# Substitutions in a minibinder against CSEP0029

The target was CSEP0029, a putative effector protein from Blumeria hordei.

Target sequence: MRFFNMAFILQSAALFLPALASYKISHTNEEEKKFMCYNRAIYARDYWEEKLYADRLVQTKQKTEISMKDITNISWPTNKSDLVLYDDNNALHYYFHMLTSIADSVNIRGQTVLIRYSLLIDNYGRVCSIVMHEQGASESETRLLHDVIPELTHPFCVLFG

Starting binder sequence: DKLSAEEVDELVDDAFEVIKNSEFADDDMSDDDIMAEAQKVFTLWAQEGTDLSFEEYLEEYLQ

Structure prediction before any mutation:
């Protein structure tokens, strides 16, 4: 089952380039997306209003575009990114948006770990991924969650639907 | 076929019942705690890319 994407692995050159994060997610309606994020599921309905707000910021040029290097740096330490980037012929621009309406805490070996989530969105309003962060002492001091929780192989939630 | 959101929900709900009826879940675990554990195990399984089915992975997790 995990190798369902082995049919997409015939696209292994694409998988090996950026397409490891790319499979037939293009059939998924944005409103029906589900992400499995370590201790919870996050559905499109959970972030929808913030996503629409972020989309407006993108359209009005109030969000700073991120580079592919920034995206790669998020995944680089593990070399095991399941990041989904929609691979169509359009020049695509990407943005991060830290969610404010969703935050969690979990207990890991007696320590409380505070979890925050950011959307990785493109210029067509598609949510490519959700990135899990550990929040440190201040709002600006975050680490990728997989650096704090060794069971996680990467900081991306798993997209289904 | 790729797992749909509904199929994931069903697998997680099944895991909830398995965990709830296991020795892993003591009387102090709330249903919310058990659900969080089920979701955690599913996420770890999905990230790992193992050849085990989710059900097999869960059995090993609960040992």
């Amino acid at each position: 089952m995990r190798f369902f994407n082995m049919a997409f692995i015939l696209q292994s050159a694409a998988l090996f380039l950026p397409a490891l994060a790319s499979y037939k997610i293009s059939h998924t309606n944005e409103e029906e997306k589900k992400f499995m994020c370590y201790n919870r599921a996050i559905y499109a309905r959970d972030y929808w209003e913030e996503k629409l707000y972020a989309d407006r910021l993108v359209q009005t040029k109030q969000k700073t575009e991120i580079s592919m290097k920034d995206i790669t740096n998020i995944s680089w330490p593990t070399n095991k990114s399941d990041l989904v980037l929609y691979d169509d012929n359009n020049a695509l621009h990407y943005y991060f948006h830290m969610l404010t309406s969703i935050a969690d805490s979990v207990n890991i070996r007696g320590q409380t770990v505070l979890i925050r989530y950011s959307l990785l969105i493109d210029n067509y309003g598609r949510v490519c991924s959700i990135v899990m962060h550990e929040q440190g002492a201040s709002e600006s001091e975050t680490r990728l969650l997989h650096d704090v929780i060794p069971e996680l192989t990467h900081p991306f939630c798993v997209l289904f639907g | 076929d790729k797992l749909s959101a509904e199929e994931v929900d069903e697998l997680v709900d099944d895991a909830f019942e398995v965990i709830k009826n296991s020795e892993f879940a003591d009387d102090d675990m709330s249903d919310d705690d058990i659900m969080a554990e089920a979701q955690k195990v599913f996420t770890l399984w999905a990230q790992e890319g193992t050849d085990l089915s989710f059900e097999e992975y869960l059995e090993e997790y609960l040992q």

All structures and binding effects described here were predicted by computation, and none was measured.

## Round 1: D9->R

D9->R was strongly disfavored by the calculation. In the starting design, D9 on the binder's first helix formed a salt bridge with target K34 and a hydrogen bond with target Y43. The arginine variant could not be placed on the target with confidence, so its contacts were unknown. A likely explanation was the charge reversal, which would remove the attraction to K34 and put two positive groups side by side. The starting design remained the running best.

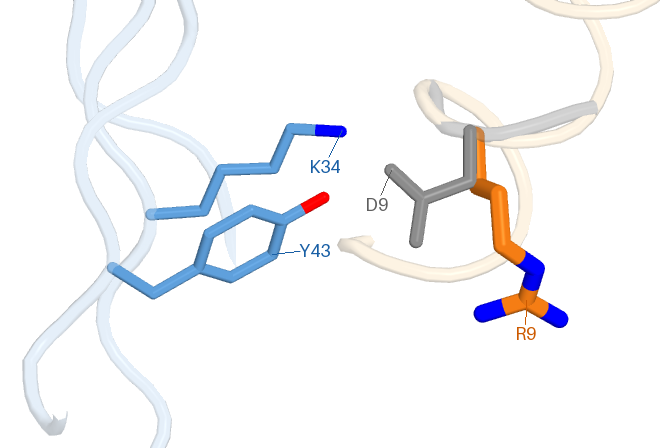
D9->R is laid onto the earlier design's pose near target K34 and Y43, with the old side chain in gray, the new one in orange and target residues in blue. Here and below, any dashes link polar atoms that lie close in one sampled model; the text follows the consensus of the predictions, so the two can differ.

## Round 2: L44->E

L44->E was expected to reduce affinity sharply. L44, on the binder's second helix, had rested against target Y38, E151 and L152, and with glutamate there the complex had no reliable model. Leucine can cover an aromatic ring or another leucine, whereas a carboxylate is costly to remove from water. Losing that nonpolar contact probably hurt, and repulsion from E151 may have added to the cost. Leucine stayed.

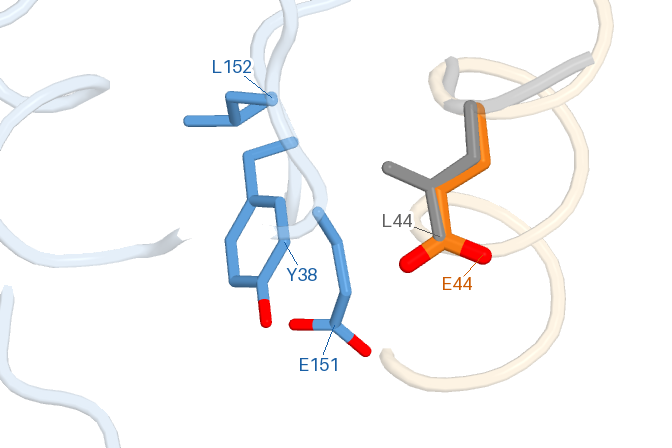
L44->E is overlaid on the earlier pose beside target Y38, E151 and L152.

## Round 3: Q47->E

Q47->E gave a much poorer predicted binder. From the second helix, Q47 had hydrogen-bonded to the backbone of target T153, H154 and F156 and had also lain against H154. No dependable pose emerged for the variant. Glutamate has nearly the same shape as glutamine, but the amide both donates and accepts hydrogen bonds, while the carboxylate only accepts them. This target loop plausibly needed a donor for its backbone carbonyls. The substitution was dropped.

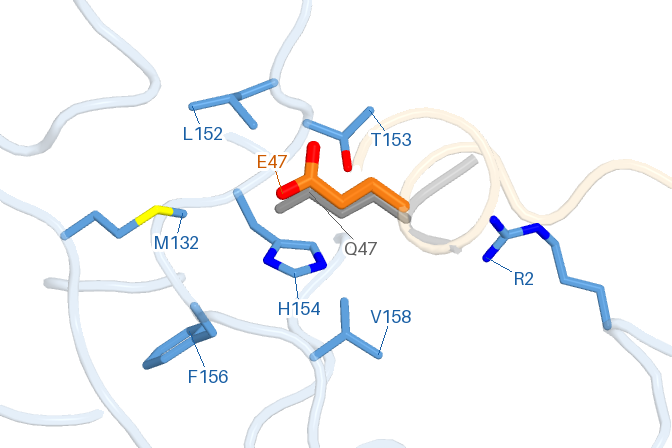
Q47->E is placed on the earlier pose among target residues including T153, H154 and F156.

## Round 4: A5->R

A5->R was predicted to be highly damaging. A5, in the first helix, had touched target K34, and the arginine variant's position on the target was uncertain. An alanine's methyl group allows a helix to approach a surface closely. Arginine may have been too long for the space, and it also brought a positive charge toward the lysine. The running best was unchanged.

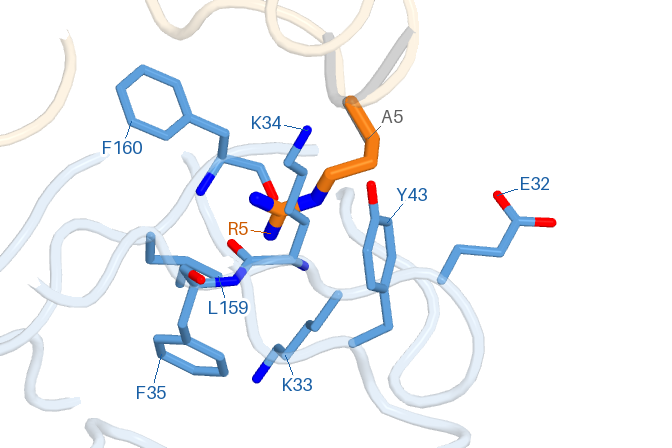
A5->R is superimposed on the earlier pose near target K34, Y43 and F160.

## Round 5: V8->I

The calculation disfavored V8->I, though less severely than the preceding substitutions. V8 on the first helix had fitted against target K34, M36 and F160, and the variant yielded no trustworthy arrangement of the two chains. Isoleucine keeps valine's branching and nonpolar character and adds just one carbon. That so modest a change was unfavorable suggested a snug site with little spare room. Valine was retained.

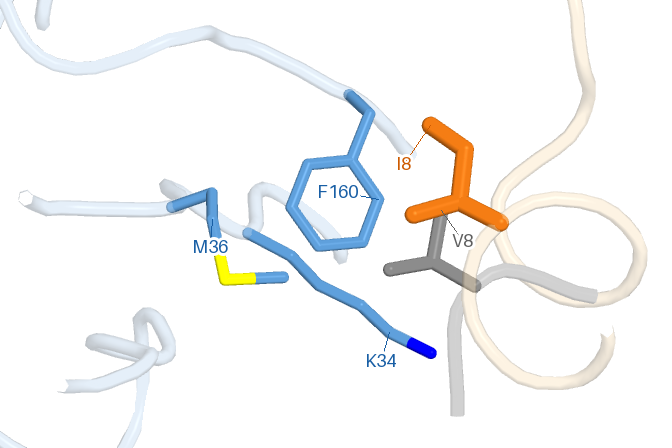
V8->I is shown with target K34, M36 and F160.

## Round 6: E48->A

E48->A was expected to enhance affinity. Binder E48, on the second helix, had only grazed target R2. The binder settled into a somewhat different position, in which A48 just brushed target T78. Neither contact explained the gain. Alanine's strong helix preference or the removal of a negative charge might have contributed, but these remained guesses. The variant became the running best.

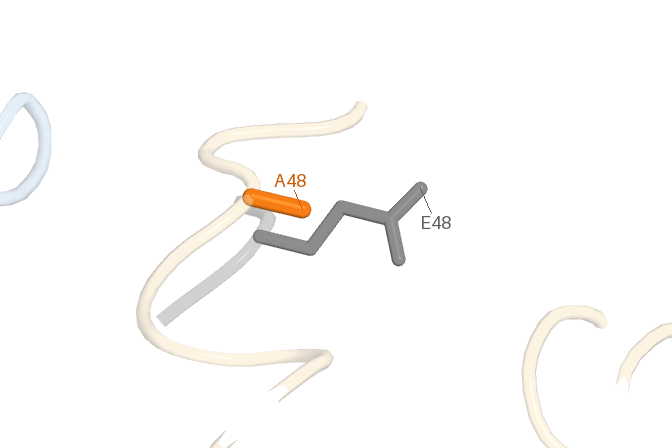
E48->A is shown on the binder, with no target residue near enough to draw.

## Round 7: Q47->E

Q47->E, now made in the design carrying A48, was again predicted to be very damaging. In this running best, Q47 contacted target L152 and H154, hydrogen-bonded to the backbone of T153 and H154, and made a further hydrogen bond to H154. Glutamate once more left the binding pose unresolved. The same result in two backgrounds strengthened the inference that this loop needed the neutral amide, and Q47 was kept.

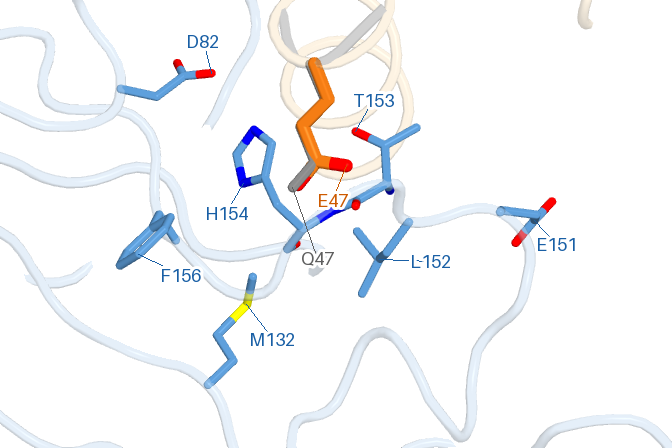
Q47->E is laid over the preceding pose near target L152, T153, H154 and F156.

## Round 8: A5->W

A5->W made a far poorer predicted binder. In the running best, binder A5 touched target K34 and F160, and its backbone hydrogen-bonded to the backbone of F160. Tryptophan kept both nonpolar contacts and reached target Y43 as well, but the binder moved and the backbone hydrogen bond disappeared. The large ring seemed to prevent the close approach that alanine allowed, so touching more of the target brought no benefit. It was not carried forward.

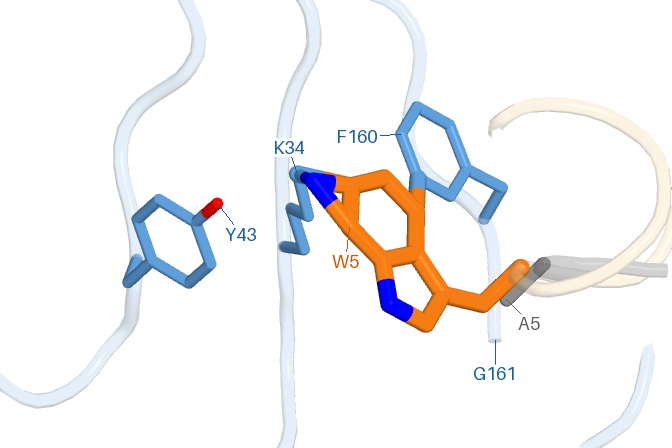
A5->W is shown with the old binder laid onto the new pose, beside target K34, Y43 and F160.

## Round 9: A5->Q

The calculation heavily disfavored A5->Q. Binder Q5 still touched target K34, but it lost both the contact with F160 and the backbone hydrogen bond to that residue. A charged, an aromatic and a neutral polar side chain had now all fared badly here. Since each was larger than alanine, size was the simplest shared explanation. Alanine stayed in the running best.

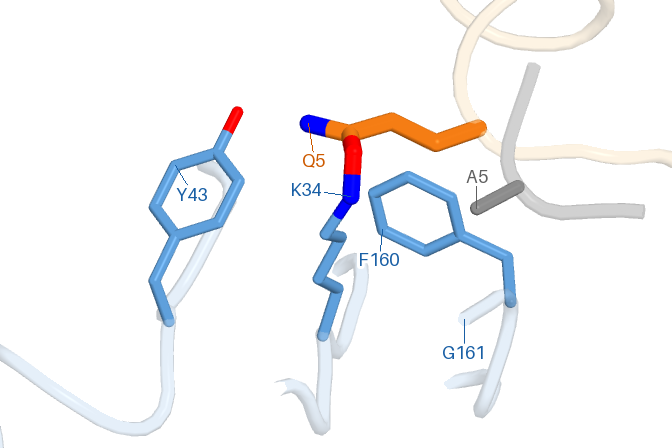
A5->Q appears alongside target K34, Y43, F160 and G161.

## Round 10: A48->L

A48->L was predicted to be tolerated, with no clear gain or loss. The faint contact between binder A48 and target T78 gave way to a leucine with no persistent target partner. With little to touch, the extra nonpolar surface apparently added nothing. Alanine and leucine performing alike suggested that the earlier gain had come from removing glutamate more than from any special fit of alanine. The running best kept A48.

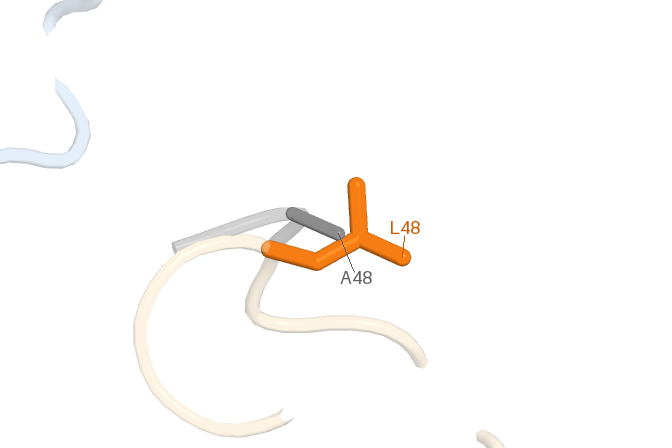
A48->L is shown without target residues, as none lies close enough.

## Round 11: Q39->E

Q39->E was expected to cause a large drop in affinity. Binder Q39, on the second helix, had lain against target M36, N39 and R40, and the glutamate variant could not be modelled in a convincing pose. A nearby arginine might seem to invite an acid, but proximity does not guarantee the geometry for a salt bridge. The charge may instead have been partly buried against the target without a suitable partner. The substitution was discarded.

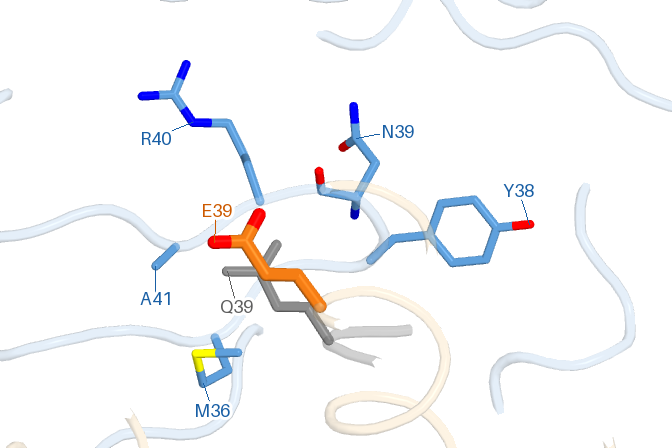
Q39->E is drawn with target M36, Y38, N39, R40 and A41.

## Round 12: L44->R

L44->R was predicted to be severely damaging. Binder L44 had been in contact with target E151 and L152, and no credible pose was found with arginine. Pairing with E151 was chemically possible, yet the positive side chain failed as the negative one had. Together, the two results pointed to a need for leucine's nonpolar surface that charge could not replace. L44 remained.

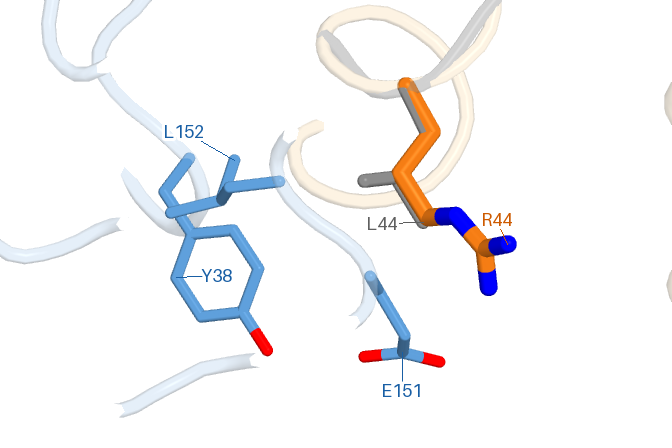
L44->R is set onto the earlier pose next to target Y38, E151 and L152.

## Round 13: Q39->N

Q39->N gave a better predicted binder. Binder N39 touched the same target residues as glutamine had: M36, N39 and R40. The differences lay elsewhere, as binder L3 regained contact with target F160 and binder V8 with target K34 and M36, all of which the starting design had possessed. Asparagine preserves the neutral amide on a side chain one carbon shorter, which may have let the first helix sit closer to the target. This design, with A48 and N39, became the running best.

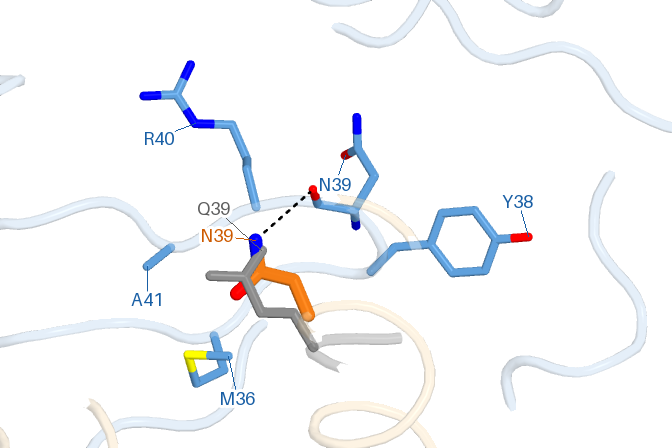
Q39->N is shown near target M36, Y38, N39, R40 and A41.

## Round 14: E23->D

E23->D was expected to leave affinity about the same. Position 23 lay in a binder loop, and neither acid made a lasting contact with the target. Shortening a side chain away from the interface while keeping its charge gave little reason for a change. E23 was left in place.

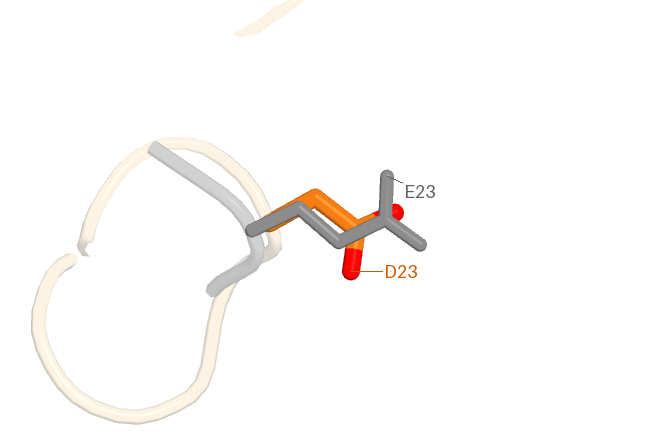
E23->D is shown in its binder loop, with no target residue within drawing range.

## Round 15: V8->W

V8->W was disfavored by the calculation. Binder V8 had touched target K34, M36 and F160, whereas tryptophan touched V158 and F160 in a displaced pose. Binder Q47 picked up a contact with target L152. However, binder L3 lost F160, A5 lost K34, and D9 lost its hydrogen bond to Y43. As with isoleucine, the site appeared to resist added bulk, and here the cost spread to neighboring binder residues. Valine was kept.

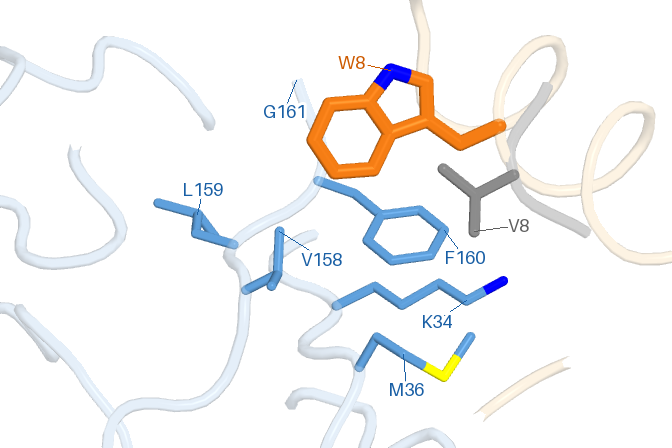
V8->W is displayed with target residues including K34, M36, V158 and F160.

## Round 16: F42->M

F42->M was predicted to be advantageous. F42, on the binder's second helix, had contacted target M36 and F160. Methionine retained only M36, but the adjacent binder T43 gained a contact with M36 too. A slimmer, flexible side chain may have allowed the helix to nestle around the target methionine better than a rigid ring did. The substitution joined A48 and N39 in the running best.

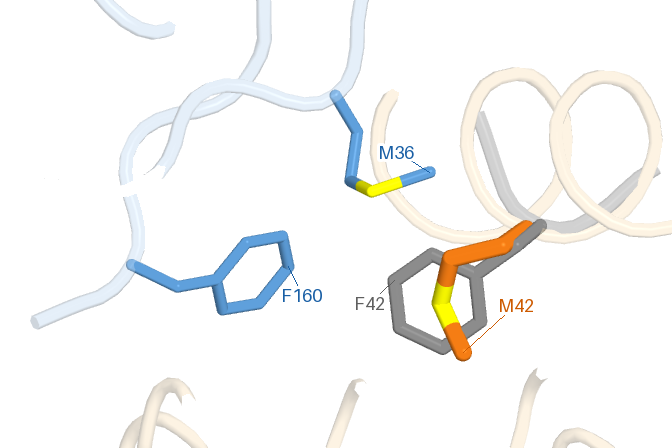
F42->M is shown against target M36 and F160.

## Round 17: D9->V

D9->V produced a much poorer predicted binder. Binder V9 still touched target K34, but could form neither the salt bridge with it nor the hydrogen bond to Y43. Elsewhere, binder L44 gained contact with target Y38, while binder T43 lost M36. Because valine is uncharged, repulsion could not account for this result. The loss of the carboxylate's interactions fitted both the valine and arginine outcomes, and D9 stayed.

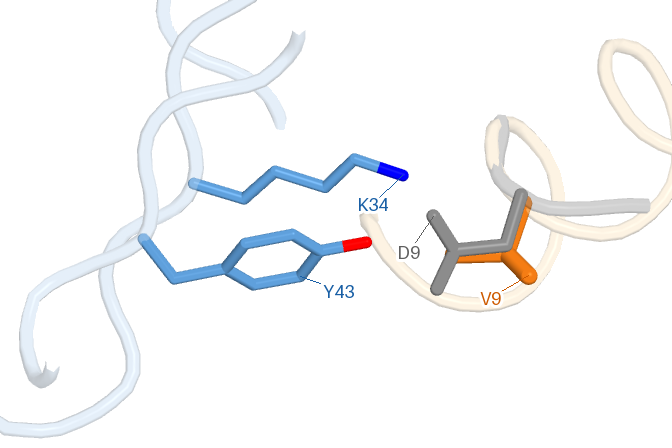
D9->V is drawn beside target K34 and Y43.

## Round 18: S4->T

S4->T was predicted to be essentially neutral. In the loop preceding the binder's first helix, serine and threonine each made only glancing contact with target F160. Threonine kept the hydroxyl group, and its extra methyl evidently found little to engage. The running best retained serine.

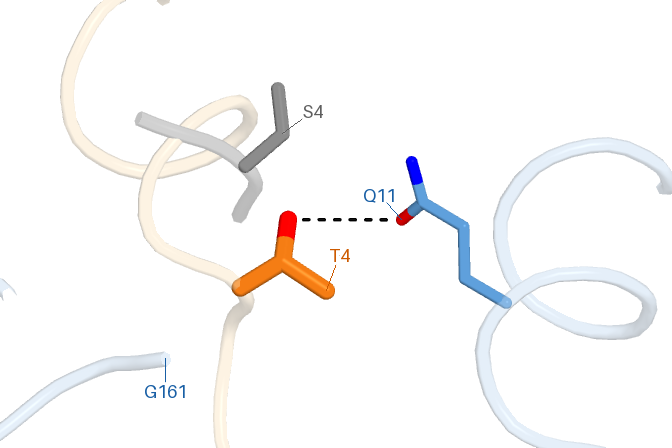
S4->T is shown with target Q11 and G161.

## Round 19: Q47->T

Q47->T was expected to reduce affinity greatly. Binder Q47 had hydrogen-bonded to the backbone of target T153, H154 and F156, with another hydrogen bond and close contact to H154. Threonine lost all of those bonds and only skimmed target N79, H154 and V158, while binder T43 also lost M36. Although polar, threonine was probably too short to reach the loop. Taken with the glutamate results, this suggested that both glutamine's length and its amide mattered. Q47 was retained.

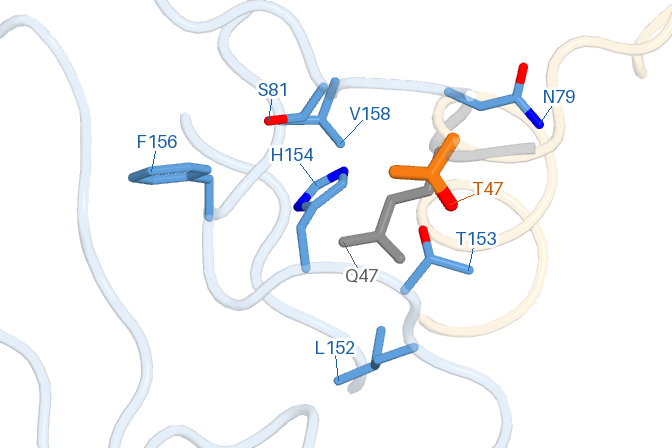
Q47->T is shown among target residues including N79, T153, H154, F156 and V158.

## The resulting design

The best design overall carried Q39->N + F42->M + E48->A. It was a far better predicted binder than the starting design, and its interface was modelled with confidence.

Final binder sequence: DKLSAEEVDELVDDAFEVIKNSEFADDDMSDDDIMAEANKVMTLWAQAGTDLSFEEYLEEYLQ

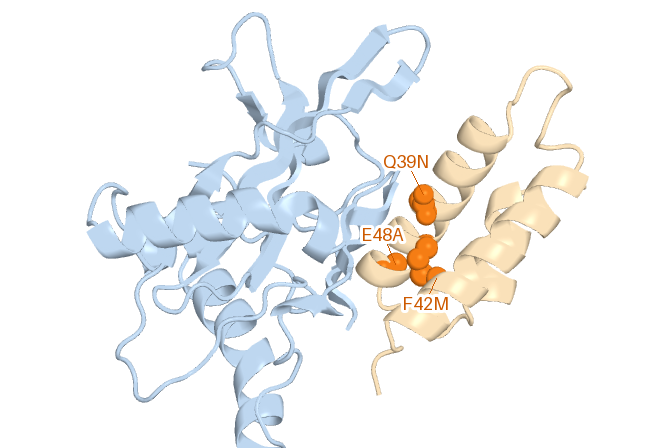
The whole final complex is shown with the target in pale blue, the binder in pale orange and the side chains that differ from the start as orange spheres.

## What the predictions favored for this target

On the binder's first helix, the predictions favored a close fit to target K34, M36 and F160, with alanine at position 5 and valine at position 8. Every larger replacement tried at either site was disfavored. Position 9 called for aspartate, which paired with target K34 and hydrogen-bonded to target Y43.

On the second helix, the calculation preferred a short neutral amide at position 39, where the final asparagine hydrogen-bonded to the backbone of target N39, and a flexible methionine at position 42 against target M36. Position 44 needed a nonpolar side chain such as leucine beside target E151 and L152. Position 47 needed glutamine to engage the backbone of target T153, H154 and F156. Binder K40 and T43 hydrogen-bonded to the backbone of target Y38, and binder L3 and A46 added nonpolar contacts, but none of these four was varied.

The predictions argued against added bulk at positions 5 and 8, losing the acid at 9, either charge at 44, a shorter side chain at 47, and glutamate at 39, 47 or 48. Conservative substitutions at the peripheral positions 4 and 23 made little predicted difference.